# Minibinder substitutions against a Thiothrix ProQ/FinO family protein

This site on a ProQ/FinO family protein from Thiothrix mixes lysines and arginines with nonpolar side chains and a few acids. A binder has to cover the nonpolar surface without stranding the charges beside it. Here, substitutions in a 73-residue minibinder were tried in turn, each candidate built on and compared with the best design so far. All structures and effects came from computer prediction, and none was measured.

Target sequence: MNTPGNTPKRPILSLKNRPKGNTCTLYAPTSHAKPANSPEPKSSDAAANLLGEWLSQQSPTWCNHLPLKLGIIEDIYNLLGDDSPYSKRVIHKTLRWHTSRTQYLRNVLQHTQRYGLDGQPAGEVTTTQRQHAQNELNKRHKKAGQ

Starting binder sequence: NDISEEDIELIIEVGKKQGMSDNEIVSLIEKYANEEFFDKVVIEFYKKYPDPGGYSEEDFLEYFILKFREANQ

Co-folded model of the target and the binder:
Amino acid sequence: MNTPGNTPKRPILSLKNRPKGNTCTLYAPTSHAKPANSPEPKSSDAAANLLGEWLSQQSPTWCNHLPLKLGIIEDIYNLLGDDSPYSKRVIHKTLRWHTSRTQYLRNVLQHTQRYGLDGQPAGEVTTTQRQHAQNELNKRHKKAGQ
Amino acid sequence: NDISEEDIELIIEVGKKQGMSDNEIVSLIEKYANEEFFDKVVIEFYKKYPDPGGYSEEDFLEYFILKFREANQ
């Protein structure tokens, strides 16, 4: 919980700002080129960014950073299909990055329900999960106040 | 080539903290690179921890090592 003295390094995987400044529109933007048509063999970070952008176009839950259902990664697998150009590691990285955003953690505190990719309620946010999100946000607030 | 050099360095660091020998760490890296095993562990992790970004990569790797050791039992 408390970090000693000068702030330790931030998680390396969160170095780049996500396009957080863009408001997720309620109407889907026109479909951009599907990420499946842009293979990138060497950069898992670039692949994870593309997948995250694509998921924002496919899912209002993802676009609005709403709390995700338990086991959502399997729904992402199903959405991408068997011919997905993304490895399981890229999908894992995308999900870790998405759920690491401050806006996502705040939504975990502010909602009682979790949602599937389609926007339907799917489970609940537990007290333990809310406490964990609060602890993480407290660590970030303490670093920002320094 | 989905596993960065930085990921490998972190795996070695956490494995050593867990008391693993060099041979165990090599086996751990092979299991981490095995997509089927990695996927099984990740699916289980997300059933328990739906917001994985709230946990550090070290927390995930400690969980991964636990599952690696169970598979070697």

## Asn1Phe and Ile43Trp

The binder's N-terminal Asn1 had no steady contact, while Ile43, in helix 3, rested against the target's Glu74 and Tyr77. Replacing them with phenylalanine and tryptophan gave a predicted loss. Phe1 found no partner, Trp43 touched only Glu74, and binder Asp2 lost its hydrogen bond to target Ser87. The indole may have been too bulky, though neither substitution was tested alone.

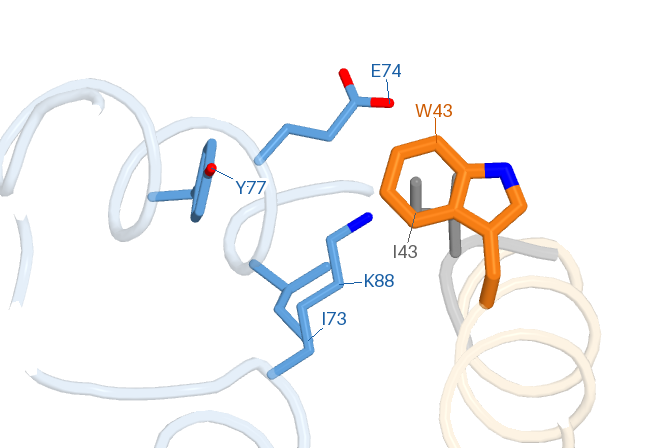
Ile43Trp near target Ile73, Glu74, Tyr77 and Lys88, with the old side chain gray, the new one orange and target residues blue. Throughout, dashed lines are the polar contacts of just the one model drawn; the text counts only contacts that most of the models share.

## Pro50Ile and Phe60Trp

Binder Pro50, in the loop after helix 3, lay against target Leu70, Arg114 and Gln129, and Phe60 in helix 4 met target His92. The calculation strongly disfavored this pair of substitutions. Trp60 reached both His92 and Arg96, but Ile50 only grazed Leu70 and Gln129. The binder shifted, losing hydrogen bonds from its Asp2, Tyr46 and Asp51, perhaps because the loop needed proline's rigidity.

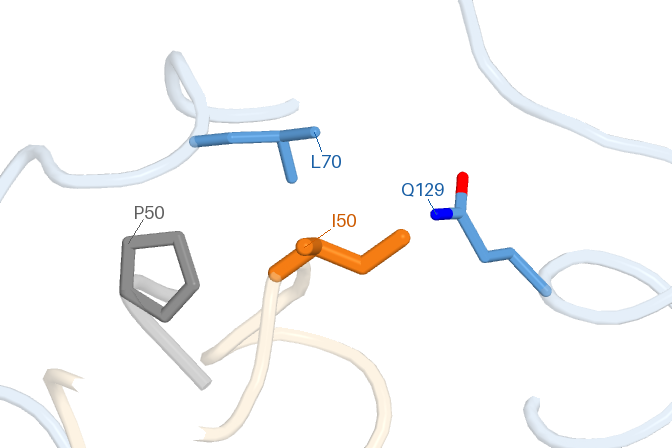
Pro50Ile beside target Leu70 and Gln129, with the old binder laid onto the new pose.

## Glu35Lys

Glu35, in binder helix 3, formed a salt bridge with target Arg89. Reversing its charge led to a predicted loss. Lys35 made no steady contact, and was probably repelled by the arginine that had attracted the glutamate.

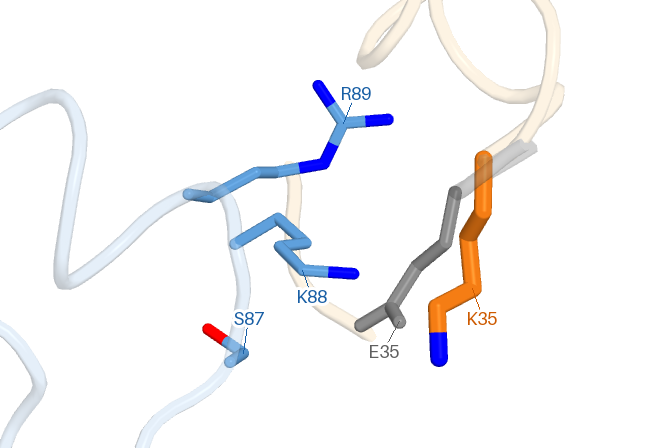
Glu35Lys near target Ser87, Lys88 and Arg89.

## Ile43Val

This candidate trimmed one carbon from binder Ile43, which touched target Glu74 and Tyr77. The prediction was essentially unchanged. Valine kept both contacts, suggesting that the extra carbon had contributed little.

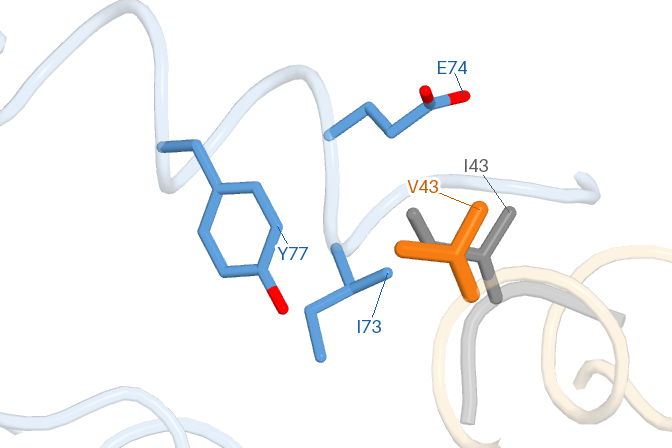
Ile43Val with target Ile73, Glu74 and Tyr77.

## Glu6Asp

Glu6, in binder helix 1, had no steady partner on the target. Shortening it to aspartate made no appreciable difference to the calculation. Asp6 likewise touched nothing consistently and kept the same charge.

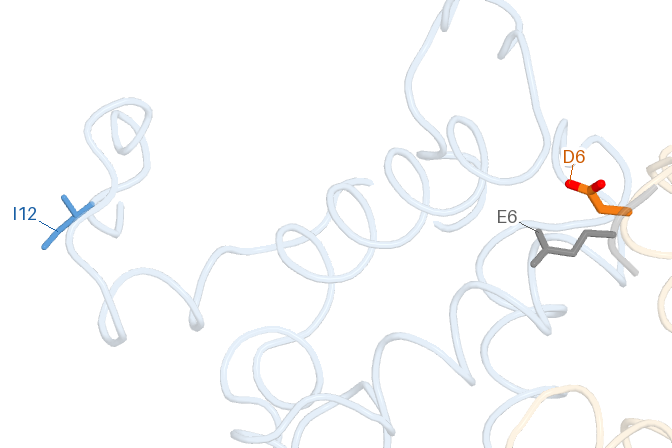
Glu6Asp shown with target Ile12.

## Phe38Asp and Gly53Tyr

Binder Phe38, in helix 3, leaned on target Arg89 and His92, and the backbone of loop residue Gly53 hydrogen-bonded to target Thr99. The candidate carrying both substitutions was disfavored by the calculation. Tyr53 reached target Leu105, His132 and Ala133 and bonded to the Gln129 backbone, but Asp38 had no steady contact, and binder Val42 came away from His92. Lost nonpolar cover may have outweighed the tyrosine's contacts, although the two effects could not be separated.

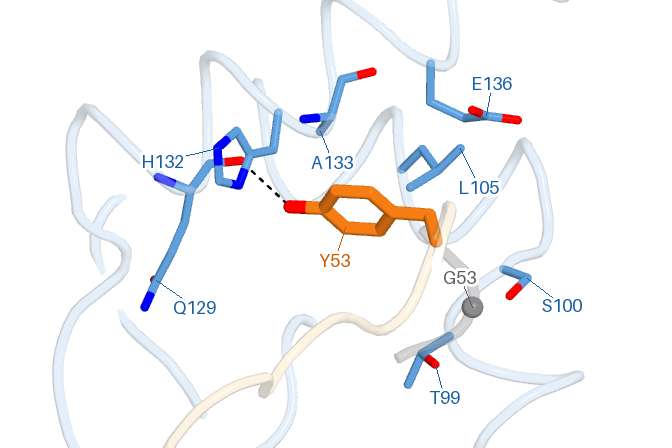
Gly53Tyr among target Thr99, Ser100, Leu105, Gln129, His132, Ala133 and Glu136.

## Pro50Leu

Leucine alone replaced binder Pro50, the residue lying against target Leu70, Arg114 and Gln129. A large predicted loss followed. The binder could not be placed with confidence, so no new contacts could be assigned. Leucine is nonpolar too, which suggests that proline's shape or backbone restraint was what mattered.

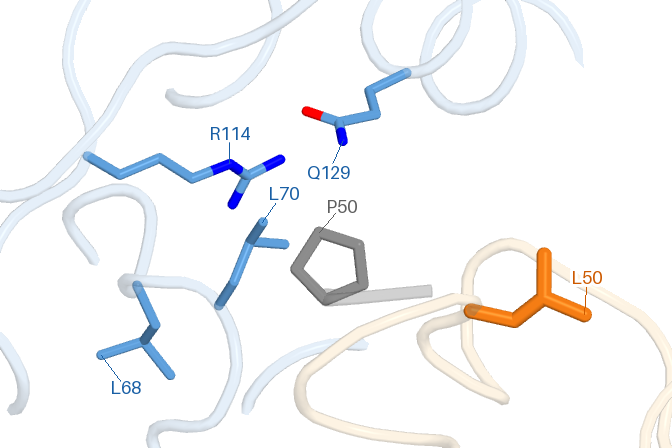
Pro50Leu laid onto the earlier design's pose, near target Leu68, Leu70, Arg114 and Gln129.

## Glu57Met

In binder helix 4, Glu57 made a salt bridge with target Arg96. With methionine there, the candidate came out about level in the calculation. Met57 only brushed the arginine, so this salt bridge appeared dispensable, possibly because water competed for it.

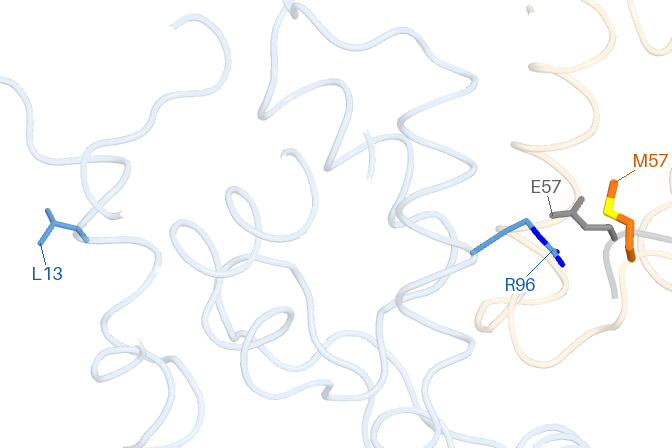
Glu57Met with target Leu13 and Arg96.

## Glu6Arg and Pro50Met

Binder Glu6, which lacked a steady contact, became arginine, and Pro50, against target Leu70, Arg114 and Gln129, became methionine. The result was a predicted loss. Arg6 found no partner and Met50 scarcely reached Leu70. As the binder moved, its Asp7 gained a salt bridge with target Lys93, but its Asp51 left target Tyr104. Removing proline was the likelier cause, though Arg6 may have contributed.

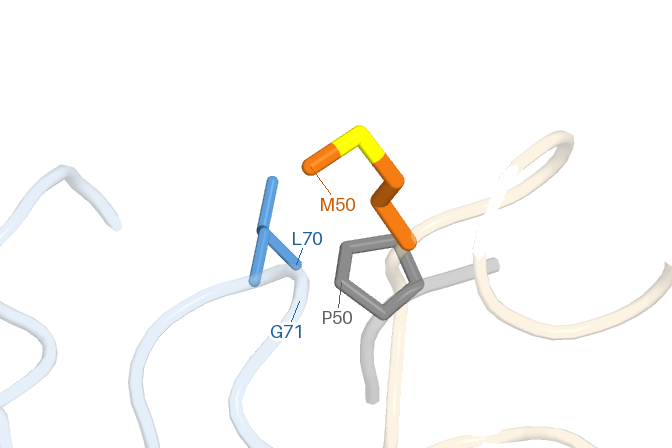
Pro50Met near target Leu70 and Gly71, with the old binder laid onto the new pose.

## Gln18Asn and Gly54Ala

Gln18 in binder helix 1 had no steady contact, and loop residue Gly54 only skimmed target Thr99, His132 and Glu136. Together the substitutions produced a large predicted gain, and both were carried forward in the new best design so far.

Asn18 remained without a partner, while Ala54 settled against His132. Binder Asp2, Tyr32 and Phe38 gained contacts with target Val90, Arg89 and Lys88, respectively, although binder Asp39 lost its salt bridge to Lys88. The added methyl may have filled a gap and stiffened the loop, but no candidate isolated it.

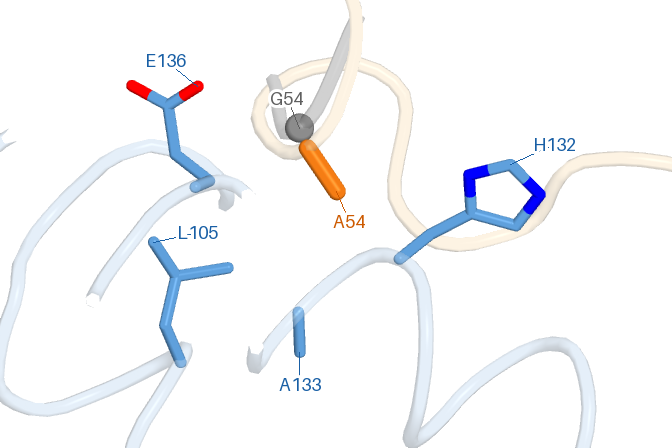
Gly54Ala beside target Leu105, His132, Ala133 and Glu136.

## Asp2Asn and Ala54Asn

By now binder Asp2 hydrogen-bonded to target Ser44 and Ser87, paired with Arg89 and touched Val90, while Ala54 met target His132. Asparagine at both positions was heavily disfavored by the calculation. Asn2 barely reached Ser87 and Arg89, and Asn54 made only glancing contacts around His132. Either the lost charge or the larger, polar loop residue could have been responsible.

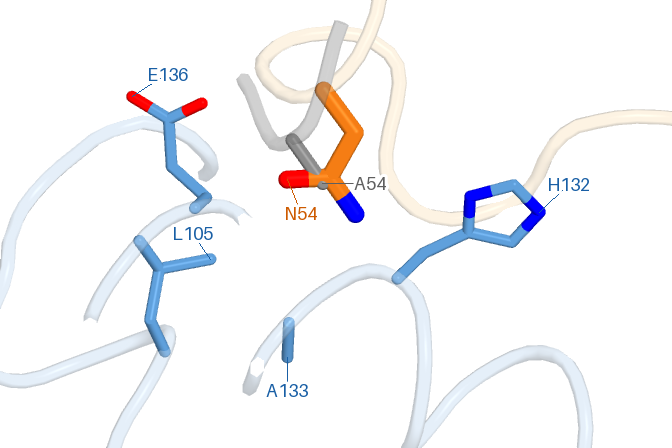
Ala54Asn near target Leu105, His132, Ala133 and Glu136.

## Glu35Leu and Tyr55His

Binder Glu35 touched target Ser87, bonded to the Lys88 backbone and paired with Arg89. Tyr55, in the binder's loop, lay against target His132 and hydrogen-bonded to it. Changing both brought a predicted loss. His55 still touched His132, without that bond, and its backbone bonded to target Arg96. Leu35 hardly met Arg89, a plausible cost, although His55 may have shared the blame.

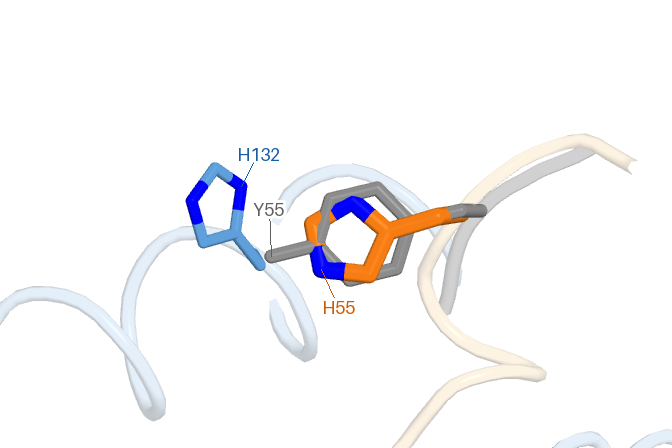
Tyr55His next to target His132.

## Pro50Ile

Isoleucine was now tried alone at binder Pro50, which still met target Leu70, Arg114 and Gln129. The predicted loss was large. Ile50 kept all these partners, so its own contacts did not explain the result. More distant contacts from binder Asp2, Glu35 and Phe38 disappeared as salt bridges formed elsewhere, consistent with proline setting the loop's geometry and, through it, the wider fit.

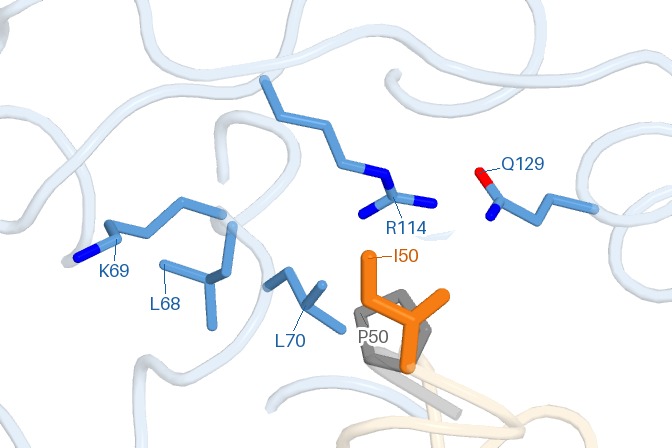
Pro50Ile with target Leu68, Lys69, Leu70, Arg114 and Gln129.

## Ile43Asp

This substitution put an acid in place of binder Ile43, which rested against target Glu74 and Tyr77. It was favored by the calculation and was kept, giving a new best design so far.

Asp43 formed a salt bridge with target Lys88 in place of the old contacts. The binder shifted, and its Asp2 traded target Ser87 and Val90 for backbone-to-backbone bonds with Lys42 and Ser44. The new charge pair probably helped, though the gain may have reflected the whole rearrangement.

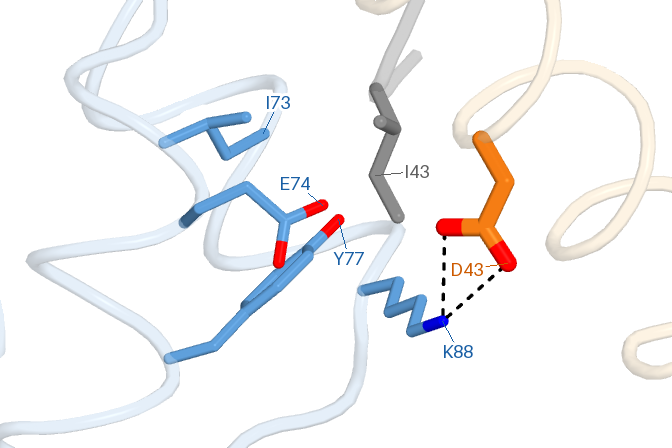
Ile43Asp among target Ile73, Glu74, Tyr77 and Lys88.

## Glu35Tyr

Binder Glu35, still salt-bridged to target Arg89, was changed to tyrosine. The calculation showed neither a clear gain nor a clear loss, and Glu35 stayed. Tyr35 lay against the arginine, as aromatic rings often do. Unlike lysine or leucine, it maintained contact with Arg89, which may have compensated for the missing charge.

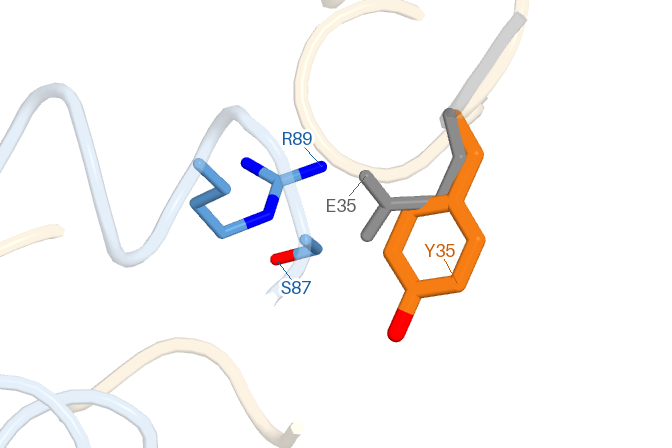
Glu35Tyr beside target Ser87 and Arg89.

## Phe38Met

In the shifted pose, binder Phe38 leaned on target Arg89. Methionine left the prediction about where it was and was not carried forward. Met38 kept the contact, suggesting that nonpolar bulk sufficed without an aromatic ring.

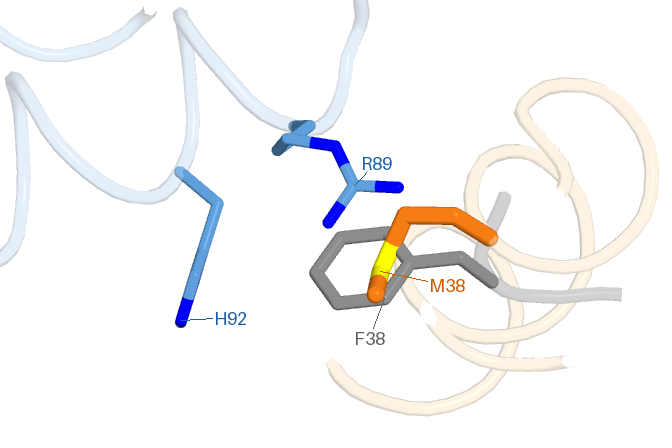
Phe38Met with target Arg89 and His92.

## The final design

The best design overall carried Gln18Asn, Gly54Ala and Ile43Asp. It represented a large predicted gain over the start, with a confidently modelled interface.

Final binder sequence: NDISEEDIELIIEVGKKNGMSDNEIVSLIEKYANEEFFDKVVDEFYKKYPDPGAYSEEDFLEYFILKFREANQ

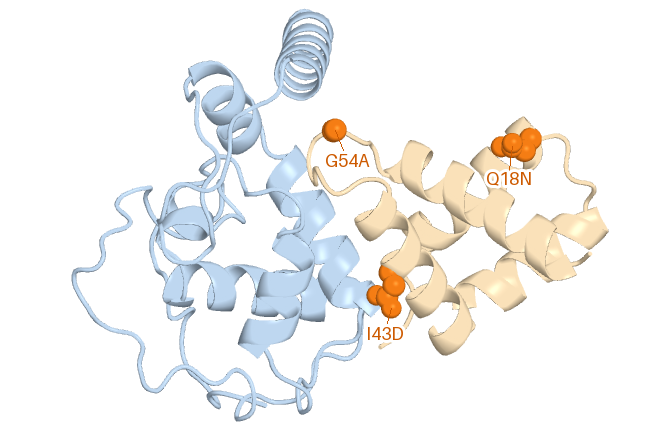
The final complex, with the target pale blue, the binder pale orange and side chains that differ from the start as orange spheres.

## What the target wants

The predictions favored a binder that engaged the target's basic side chains through helix 3. Target Lys88 suited an aspartate at binder position 43. Target Arg89 suited glutamate or tyrosine at position 35, alongside phenylalanine or methionine at 38. Binder Val42, Tyr46 and Phe60 surrounded target His92, with Tyr46 also reaching Ile73 and Leu95, though none of these was varied alone.

In the following binder loop, the clearest preference was for Pro50, against target Leu70. Its neighbors Asp51 and Pro52 were never varied, but the first paired with target Arg114 and the second met Leu68, Ile72, Leu95 and Thr99. Alanine at 54 was favored together with Asn18, although its His132 contact did not persist in the final pose.

The predictions argued against replacing Pro50, even with another nonpolar residue, and against lysine at 35, facing Arg89. Trp43, Asp38, Leu35, Asn2 and Asn54 were suspect too, but appeared only in paired substitutions.